Nanobody recognition of a Mucilaginibacter nucleotidyltransferase domain

The target is a nucleotidyltransferase domain-containing protein from Mucilaginibacter.

Target sequence: MDAIVADNLEEIKLLMQKHGVVKASLFGSAAKDTMTAESDVDFLVNFDSGLSIAEYGDNYFELIYALENLLQREVEIIAEKTLSNPYLIESINNSKVSLL

Starting nanobody, numbered sequentially along the chain: QVQLQESGGGLVQAGGSLRLSCAVSGSLDAGFTLDWYRQAPGKQRELVASLGGTRFTRYADSVKGRFTITRDNAKNTVYLQMNSLKPEDTAVYYCHAKQFGFGGRSGEYHYWGQGTQVTVSS

Modelled complex:
């Protein structure tokens, strides 16, 4: 786990919980400790299934912008329920680190 | 699949106002950004306004304070209110949607309308 995530882990968890995330994992270069200056921070998340579509959309963007402000780099959030590409699923599963 | 249809373009005098509409049809299984782009003759297509969720708006610097993007969820329609129009705003305006939080190939999750012409006369 890259230091940018590890050093901010408690704030990341609080932001995720505030926005209705019930499960979160880090994946990609930040999870594999292979980050460069140009790397995004990649999260796989599950949102509370009780959120309306409008709440889900607003919480998604609030969370992305809060995490980008916190980490001072681009953040990608993938909702696990939207995954359908088996190669992406396998890649994520091979690198992911549970956060929440 | 998502389909987008723009309307409300036309000819308007400088300093005037126009409201563009984009009707969104199809299945929305995940959230979308809903955006307006424009392309003037001989220029590249540029982002004008973007709406994430219900309230996360972003605007090009050239239109801030003059243009407003809004969404009517009941009508499944996004609007671009354009005030204080300038000849430089003359372009074809495109409605655009992109699914967010999706882990597939990015090119498959963009949807474009056919465009509506806006012409601002001096």
């Amino acid at each position: 786990m890259d230091a940018i995530v590890a050093d901010n882990l408690e704030e990341i968890k609080l932001l995720m919980q505030k926005h209705g995330v019930v499960k979160a994992s880090l994946f990609g270069s930040a999870a594999k400790d292979t980050m460069t200056a140009e790397s995004d921070v990649d999260f796989l998340v599950n949102f509370d299934s009780g959120l309306s579509i409008a709440e889900y959309g607003d919480n998604y963007f609030e969370l992305i912008y809060a995490l980008e402000n916190l980490l001072q780099r681009e953040v990608e959030i993938i909702a696990e329920k939207t995954l359908s590409n088996p190669y992406l699923i396998e890649s994520i599963n091979n690198s992911k680190v549970s956060l929440l | 699949q998502v389909q987008l249809q723009e309307s409300g373009g036309g000819l308007v005098q400088a300093g005037g106002s126009l409201r563009l509409s984009c009707a969104v049809s199809g299945s929305l299984d995940a959230g979308f950004t809903l955006d307006w782009y424009r392309q003037a003759p001989g220029k590249q297509r540029e982002l004008v306004a973007s709406l994430g969720g219900t309230r996360f708006t972003r605007y090009a610097d050239s239109v801030k304070g003059r243009f407003t993007i809004t969404r009517d969820n009941a009508k499944n329609t996004v609007y671009l209110q354009m005030n204080s129009l300038k000849p430089e705003d003359t372009a074809v305006y495109y409605c655009h949607a992109k699914q967010f939080g999706f882990g597939g190939r990015s090119g498959e999750y963009h949807y474009w309308g056919q465009g509506t012409q806006v012409t601002v006369s001096s």

All structures and binding outcomes described here are predicted by computation, and none has been measured.

The first design carries p.Gly53Ala + p.Arg55Ile, both in the binder's CDR2. Gly53 lightly brushes the target's Gly57, Asp58 and Phe61, while Arg55 forms salt bridges with its Asp58 and Glu62. The pair is inferior by the score to the starting design, which stays as the best design so far. No reliable pose emerges. Isoleucine cannot pair with acidic side chains and alanine may crowd a close approach, so either mutation could be responsible.

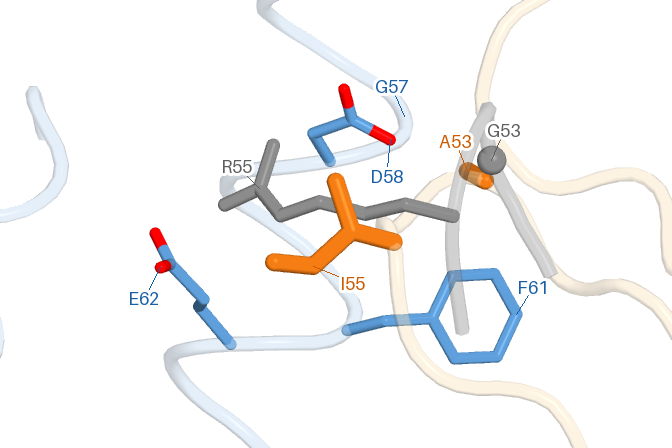
p.Gly53Ala + p.Arg55Ile laid onto the earlier pose near the target's Gly57, Asp58, Phe61 and Glu62, with old side chains gray, new ones orange and target residues blue. The close-ups each come from a single predicted structure, whose polar contacts are dashed; the text goes by what most predictions agree on, which may be fewer bonds.

In CDR3, p.Gly101Tyr replaces a glycine whose main chain hydrogen-bonds to the target's Thr82 and to the backbone of its Ala79. By the score this design is inferior, and the starting sequence is retained. The model cannot place the variant with confidence. Backbone pairing needs the two chains close together, and a tyrosine probably either obstructs that approach or disfavors the conformation that glycine allows.

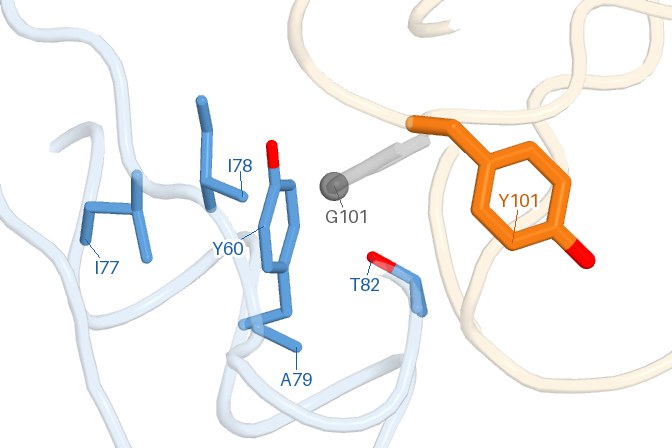
p.Gly101Tyr laid onto the earlier pose beside the target's Tyr60, Ile78, Ala79 and Thr82.

Further along CDR3, p.Phe102Tyr + p.Gly104Leu alters a ring that rests on the target's Thr82 and a glycine with no lasting target contact. The design is about level with the starting one by the score and is not adopted. Its pose is uncertain, so contacts cannot explain the result. Tyrosine preserves the aromatic ring, which may make it a mild substitution.

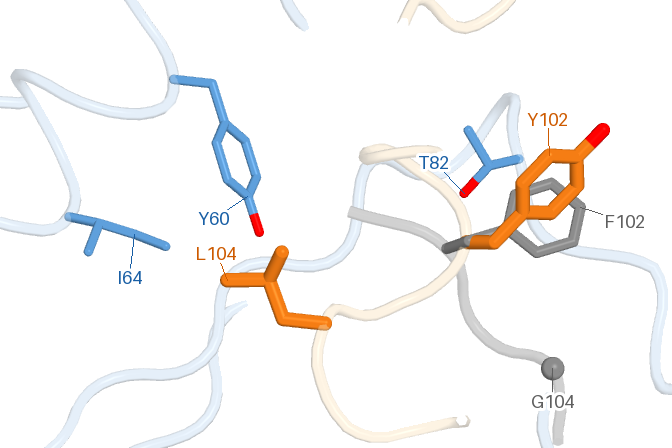
p.Phe102Tyr + p.Gly104Leu laid onto the earlier pose, with the target's Tyr60, Ile64 and Thr82.

The combination p.Gly52Arg + p.Gly53Asp puts charges on adjacent CDR2 glycines. Both skim the target's Phe61, and Gly53 also lies near its Gly57 and Asp58. The result is inferior by the score, leaving the starting design in place. There is no dependable structure to inspect, but arginine may be too long for this space, and the new aspartate may be repelled by the target's Asp58.

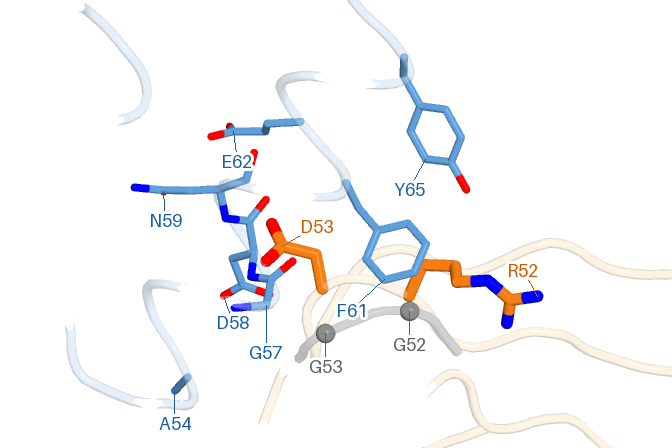
p.Gly52Arg + p.Gly53Asp laid onto the earlier pose near the target's Gly57, Asp58, Phe61 and Glu62.

In CDR1, p.Gly31Pro changes a residue that only grazes the target's Tyr56. This design is superior by the score and becomes the best design so far. Pro31 now nestles against the target's Tyr56, Tyr60 and Phe61, a cluster of aromatic side chains on a helix. Proline's compact ring presents C–H groups that interact well with aromatic faces, and it also restricts the backbone. The gain, which belongs to this mutation alone, probably reflects both added packing and a less flexible loop.

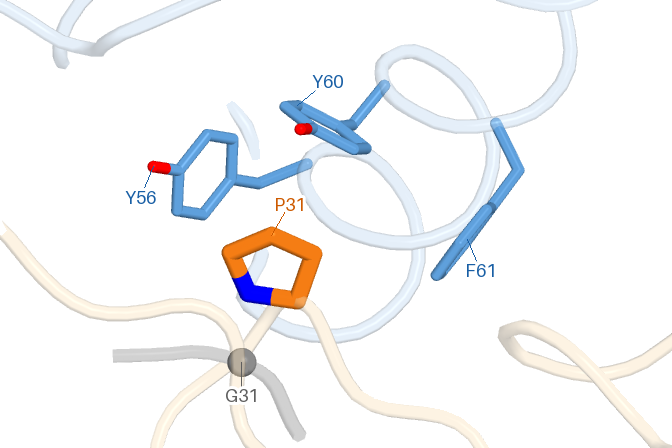
p.Gly31Pro with the target's Tyr56, Tyr60 and Phe61.

With Pro31 in place, p.Arg55Ile + p.Phe102Val exchanges the arginine that bridges the target's Asp58 and Glu62 and the ring that lies on its Thr82. The score rates the design inferior to the best design so far, and both mutations are dropped. The binder's Ile55 makes only glancing contact with the two acids, and its Val102 scarcely reaches the target's Ile78 and Thr82. Lost charge pairing and reduced packing are both plausible costs, and their shares cannot be separated.

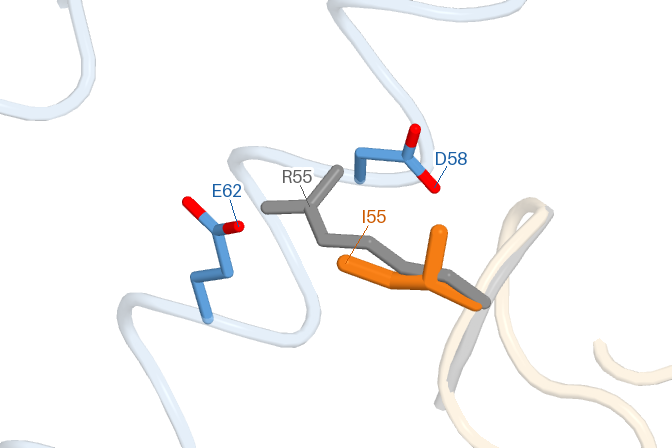
p.Arg55Ile with the target's Asp58 and Glu62.

The design p.Thr33Ser + p.Gly103Tyr involves CDR1 and CDR3. The binder's Thr33 leans on the target's Phe61, and its Gly103 just reaches the target's Leu83 and Leu88. Superior by the score, this becomes the best design so far, and both mutations are carried forward. Ser33 keeps the Phe61 contact, while Tyr103 settles against the target's Phe27, Ile78 and Leu88. The binder's Arg58 also rests on the target's Tyr65, as it does in the starting design. Covering a hydrophobic patch with a large ring is an attractive explanation, although neither mutation is tested alone.

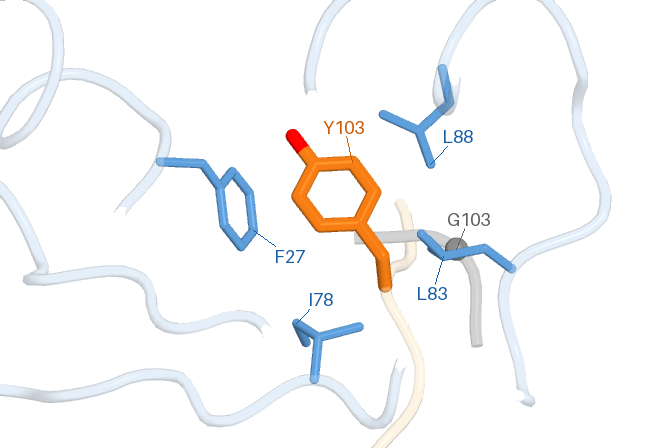
p.Gly103Tyr with the target's Phe27, Ile78, Leu83 and Leu88.

The mutation p.Phe100Gly removes a CDR3 ring that sits against the target's Tyr60 and Phe61. The design is far inferior by the score and is discarded. Gly100 holds no persistent contact, and the losses spread. The binder's Gly101 gives up its backbone hydrogen bonds to the target's Tyr60 and Ala79, and its Arg55 no longer lies snugly against the target's Asp58. Phe100 therefore appears both to bury aromatic surface and to hold the neighboring backbone in position for hydrogen bonding.

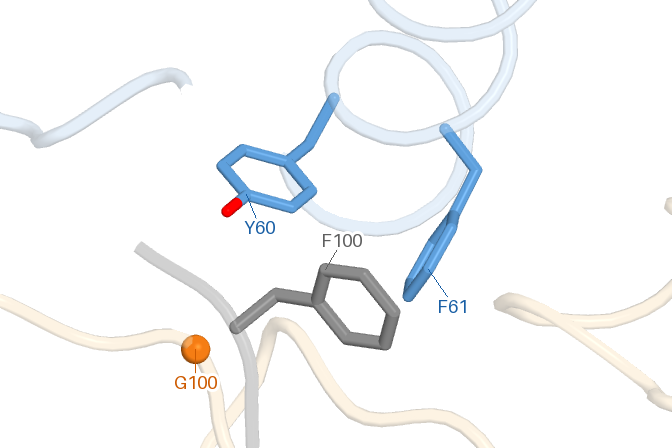
p.Phe100Gly with the target's Tyr60 and Phe61.

In CDR2, p.Gly53Leu + p.Phe56Arg replaces the glycine that skims the target's Asp58 and Phe61, along with a ring that spans its Asp58, Phe61, Glu62 and Tyr65. By the score the pair is far inferior, so the best design so far is unchanged. The nanobody adopts a different pose, in which Leu53 meets the target's Ala54 and hydrogen-bonds through its backbone to Asp58, while the binder's Arg56 forms a salt bridge with Glu62. These contacts apparently do not make up for broad aromatic packing, and the bulk of leucine may help force the shift.

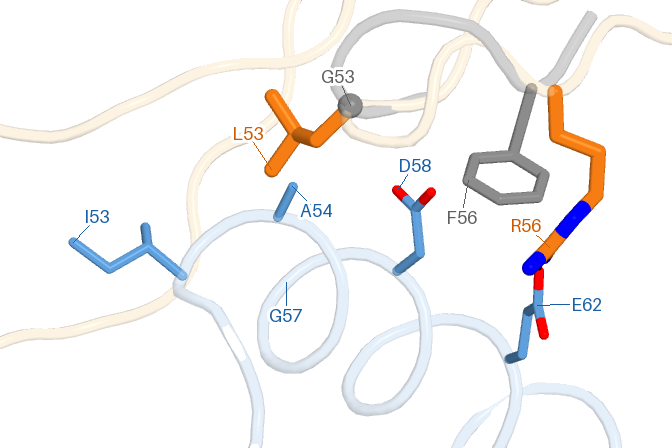
p.Gly53Leu + p.Phe56Arg, with the old binder laid onto the new pose, beside the target's Ala54, Asp58 and Glu62.

In p.Arg55Leu + p.Lys98Asn, the binder's Arg55 lies along the target's Asp58 and pairs with both Asp58 and Glu62, whereas Lys98 in CDR3 has no regular target contact. This design proves far inferior by the score and is set aside. It yields no trustworthy pose. As with isoleucine, a hydrophobic residue at position 55 would leave two acids without their positive partner, though a role for Lys98 in shaping CDR3 cannot be excluded.

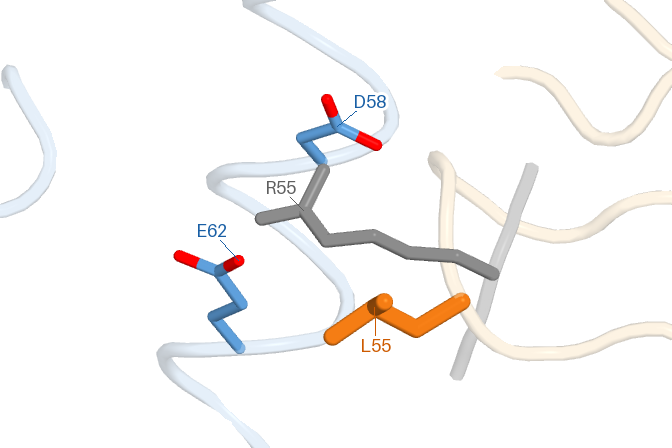
p.Arg55Leu with the target's Asp58 and Glu62.

The pair p.Pro31Ile + p.Tyr103Leu substitutes aliphatic chains for two binder rings. Pro31 contacts the target's Tyr56, Tyr60 and Phe61, and Tyr103 covers its Phe27, Ile78 and Leu88. The score places the design far below the best design so far, and neither mutation is kept. The predicted placement is unreliable. Both replacements are hydrophobic, which suggests that shape or rigidity matters at one or both sites.

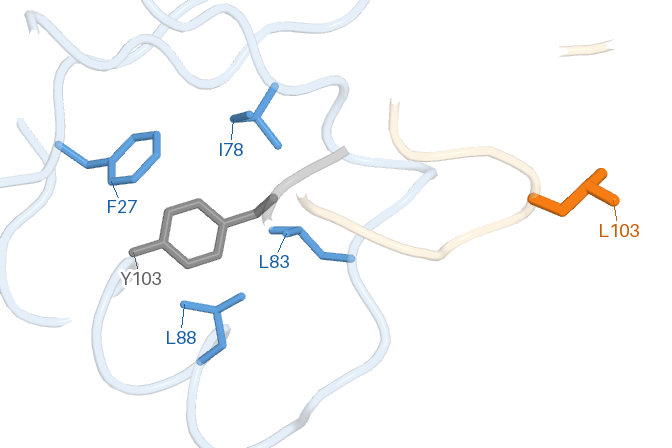
p.Tyr103Leu laid onto the earlier pose, with the target's Phe27, Ile78, Leu83 and Leu88.

The design p.Phe32Thr + p.Gly52Ala changes one CDR1 and one CDR2 residue, each in marginal contact with the target's Phe61. It is superior by the score and takes over, with both mutations, as the best design so far. Thr32 remains peripheral, but Ala52 now presses against Phe61, and Pro31 extends its contact to the target's Gly57. The binder's Ser33 and Arg58 lose their packing against the target's Phe61 and Tyr65, respectively. A methyl group may fill a small gap at position 52 that arginine would overfill, although Thr32 could equally help by letting CDR1 resettle.

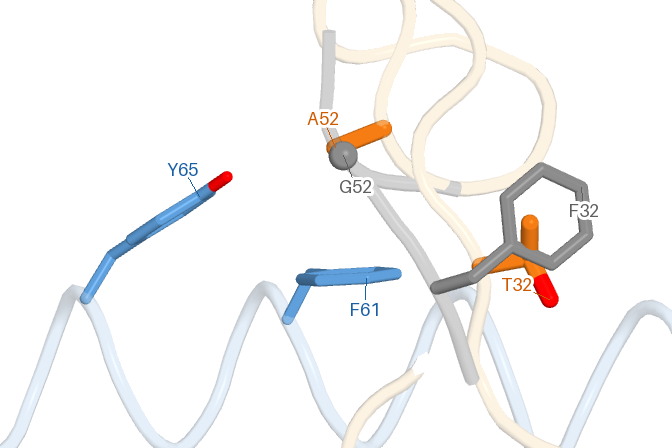
p.Phe32Thr + p.Gly52Ala with the target's Phe61 and Tyr65.

The combination p.Pro31Val + p.Phe100His alters two binder residues that share one target surface. Pro31 lies against the target's Tyr56, Gly57, Tyr60 and Phe61, and Phe100 also contacts the latter two. The outcome is far inferior by the score, and the design is not retained. No convincing pose is found. Valine lacks proline's backbone constraint and histidine is smaller and more polar than phenylalanine, so either could loosen the fit to the aromatic cluster.

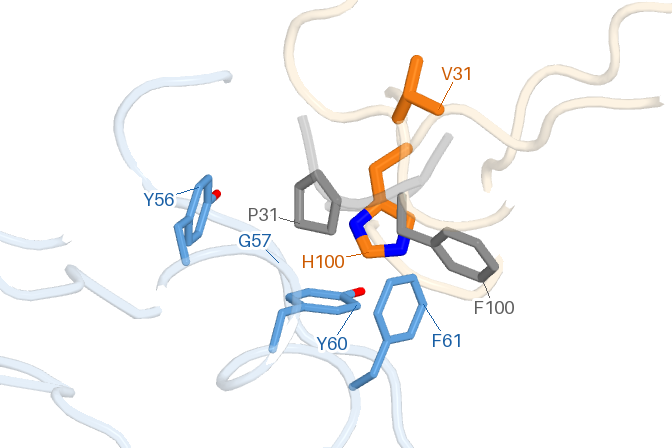
p.Pro31Val + p.Phe100His laid onto the earlier pose, with the target's Tyr56, Gly57, Tyr60 and Phe61.

Taken alone, p.Pro31Met places a long, flexible side chain where proline meets the target's Tyr56, Gly57, Tyr60 and Phe61. This design is far inferior by the score, so proline stays. The pose again becomes uncertain. Methionine often suits aromatic surroundings, and its poor showing here suggests that the site needs proline's compactness or stiffness. The results with glycine, isoleucine and valine fit that reading.

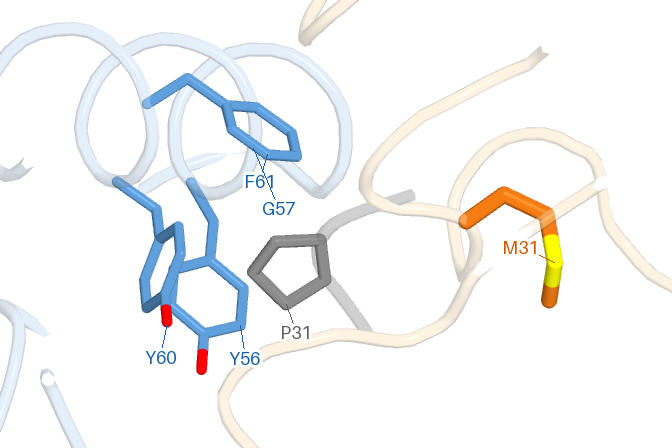
p.Pro31Met laid onto the earlier pose, with the target's Tyr56, Gly57, Tyr60 and Phe61.

In p.Asp29Gln + p.Thr54Glu, the CDR1 aspartate lightly touches the target's Ile53 and Tyr56. The CDR2 threonine rests on the target's Asp58 and hydrogen-bonds to it through both backbone and side chain. By the score the design is far inferior to the best design so far and is dropped. Gln29 has no stable contact, Glu54 keeps only the backbone bond, and the binder's Pro31 loses its fit against the target's Gly57. Replacing a hydroxyl donor with a negative charge beside an aspartate is a likely cost, though Gln29 may contribute.

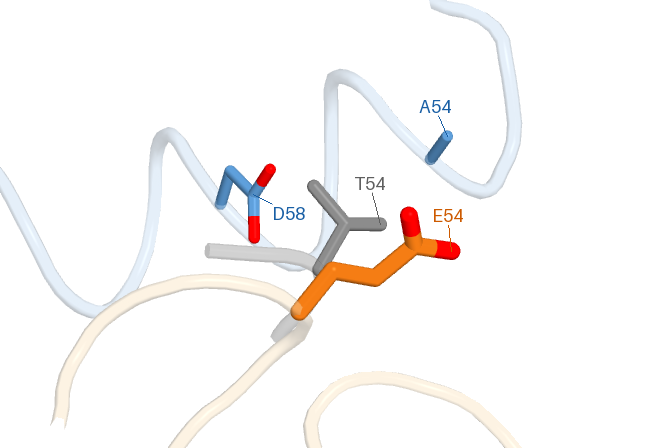
p.Thr54Glu with the target's Ala54 and Asp58.

The pair p.Pro31Met + p.Gly107Asp replaces the proline on the target's Tyr56, Gly57, Tyr60 and Phe61 and a CDR3 glycine with no lasting target contact. It is far inferior by the score to the best design so far and is not kept. Its pose is unresolved. Met31 alone already causes a large loss, so little can be inferred about Asp107.

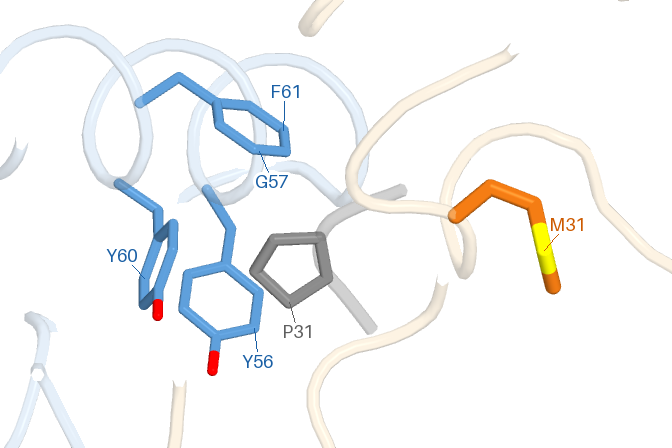
p.Pro31Met laid onto the earlier pose, with the target's Tyr56, Gly57, Tyr60 and Phe61.

The mutation p.Thr54Ile keeps the branched shape of the binder's threonine but removes the hydroxyl that bonds to the target's Asp58. The design is far inferior by the score, and threonine is retained. Ile54 preserves the backbone bond and the packing, but not the side-chain hydrogen bond. The binder's Arg55 loses its salt bridge to Asp58, and both it and Phe56 stop resting on that residue. In CDR3, Arg105 gains a salt bridge with the target's Asp40 and a contact with its Glu76, without rescuing the design. The small hydroxyl-bearing side chain thus seems to organize CDR2 around Asp58.

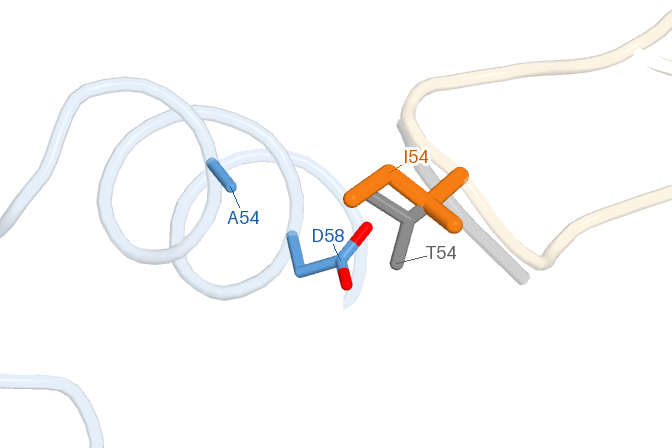
p.Thr54Ile with the target's Ala54 and Asp58.

The best design overall combines p.Gly31Pro + p.Phe32Thr + p.Thr33Ser + p.Gly52Ala + p.Gly103Tyr. It is far superior by the score to the starting nanobody, and its interface is predicted with confidence.

Final sequence: QVQLQESGGGLVQAGGSLRLSCAVSGSLDAPTSLDWYRQAPGKQRELVASLAGTRFTRYADSVKGRFTITRDNAKNTVYLQMNSLKPEDTAVYYCHAKQFGFYGRSGEYHYWGQGTQVTVSS

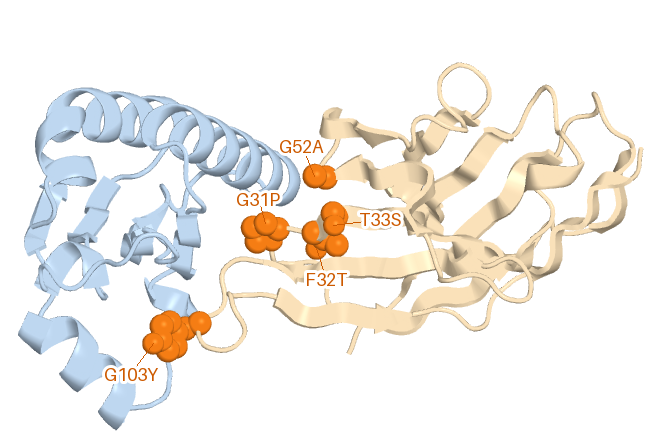
The whole final complex, with the target pale blue, the binder pale orange and side chains that differ from the start as orange spheres.

The predictions favor a binder that fits closely around the target's aromatic Tyr56, Tyr60 and Phe61, using a compact, rigid proline at binder position 31 and a phenylalanine at 100. Alanine at 52 and the ring of Phe56 add packing on the target's Phe61, with the latter also reaching its Tyr65. The target's acidic Asp58 and Glu62 call for a small hydrogen-bond donor at binder position 54 and a positive arginine at 55. In CDR3, the models favor glycine at 101 for backbone pairing with the target's Ala79, an aromatic ring at 102 over its Thr82, and tyrosine at 103 on its Phe27, Ile78 and Leu88.

The predictions argue against replacing the binder's Pro31 with other hydrophobic residues, stripping the ring from Phe100, enlarging Gly101 or removing the hydroxyl of Thr54. With less certainty, because these mutations occur only in pairs, they also disfavor enlarging the binder's Gly53, making position 55 hydrophobic, giving up the ring at 56 and placing negative charge beside the target's Asp58.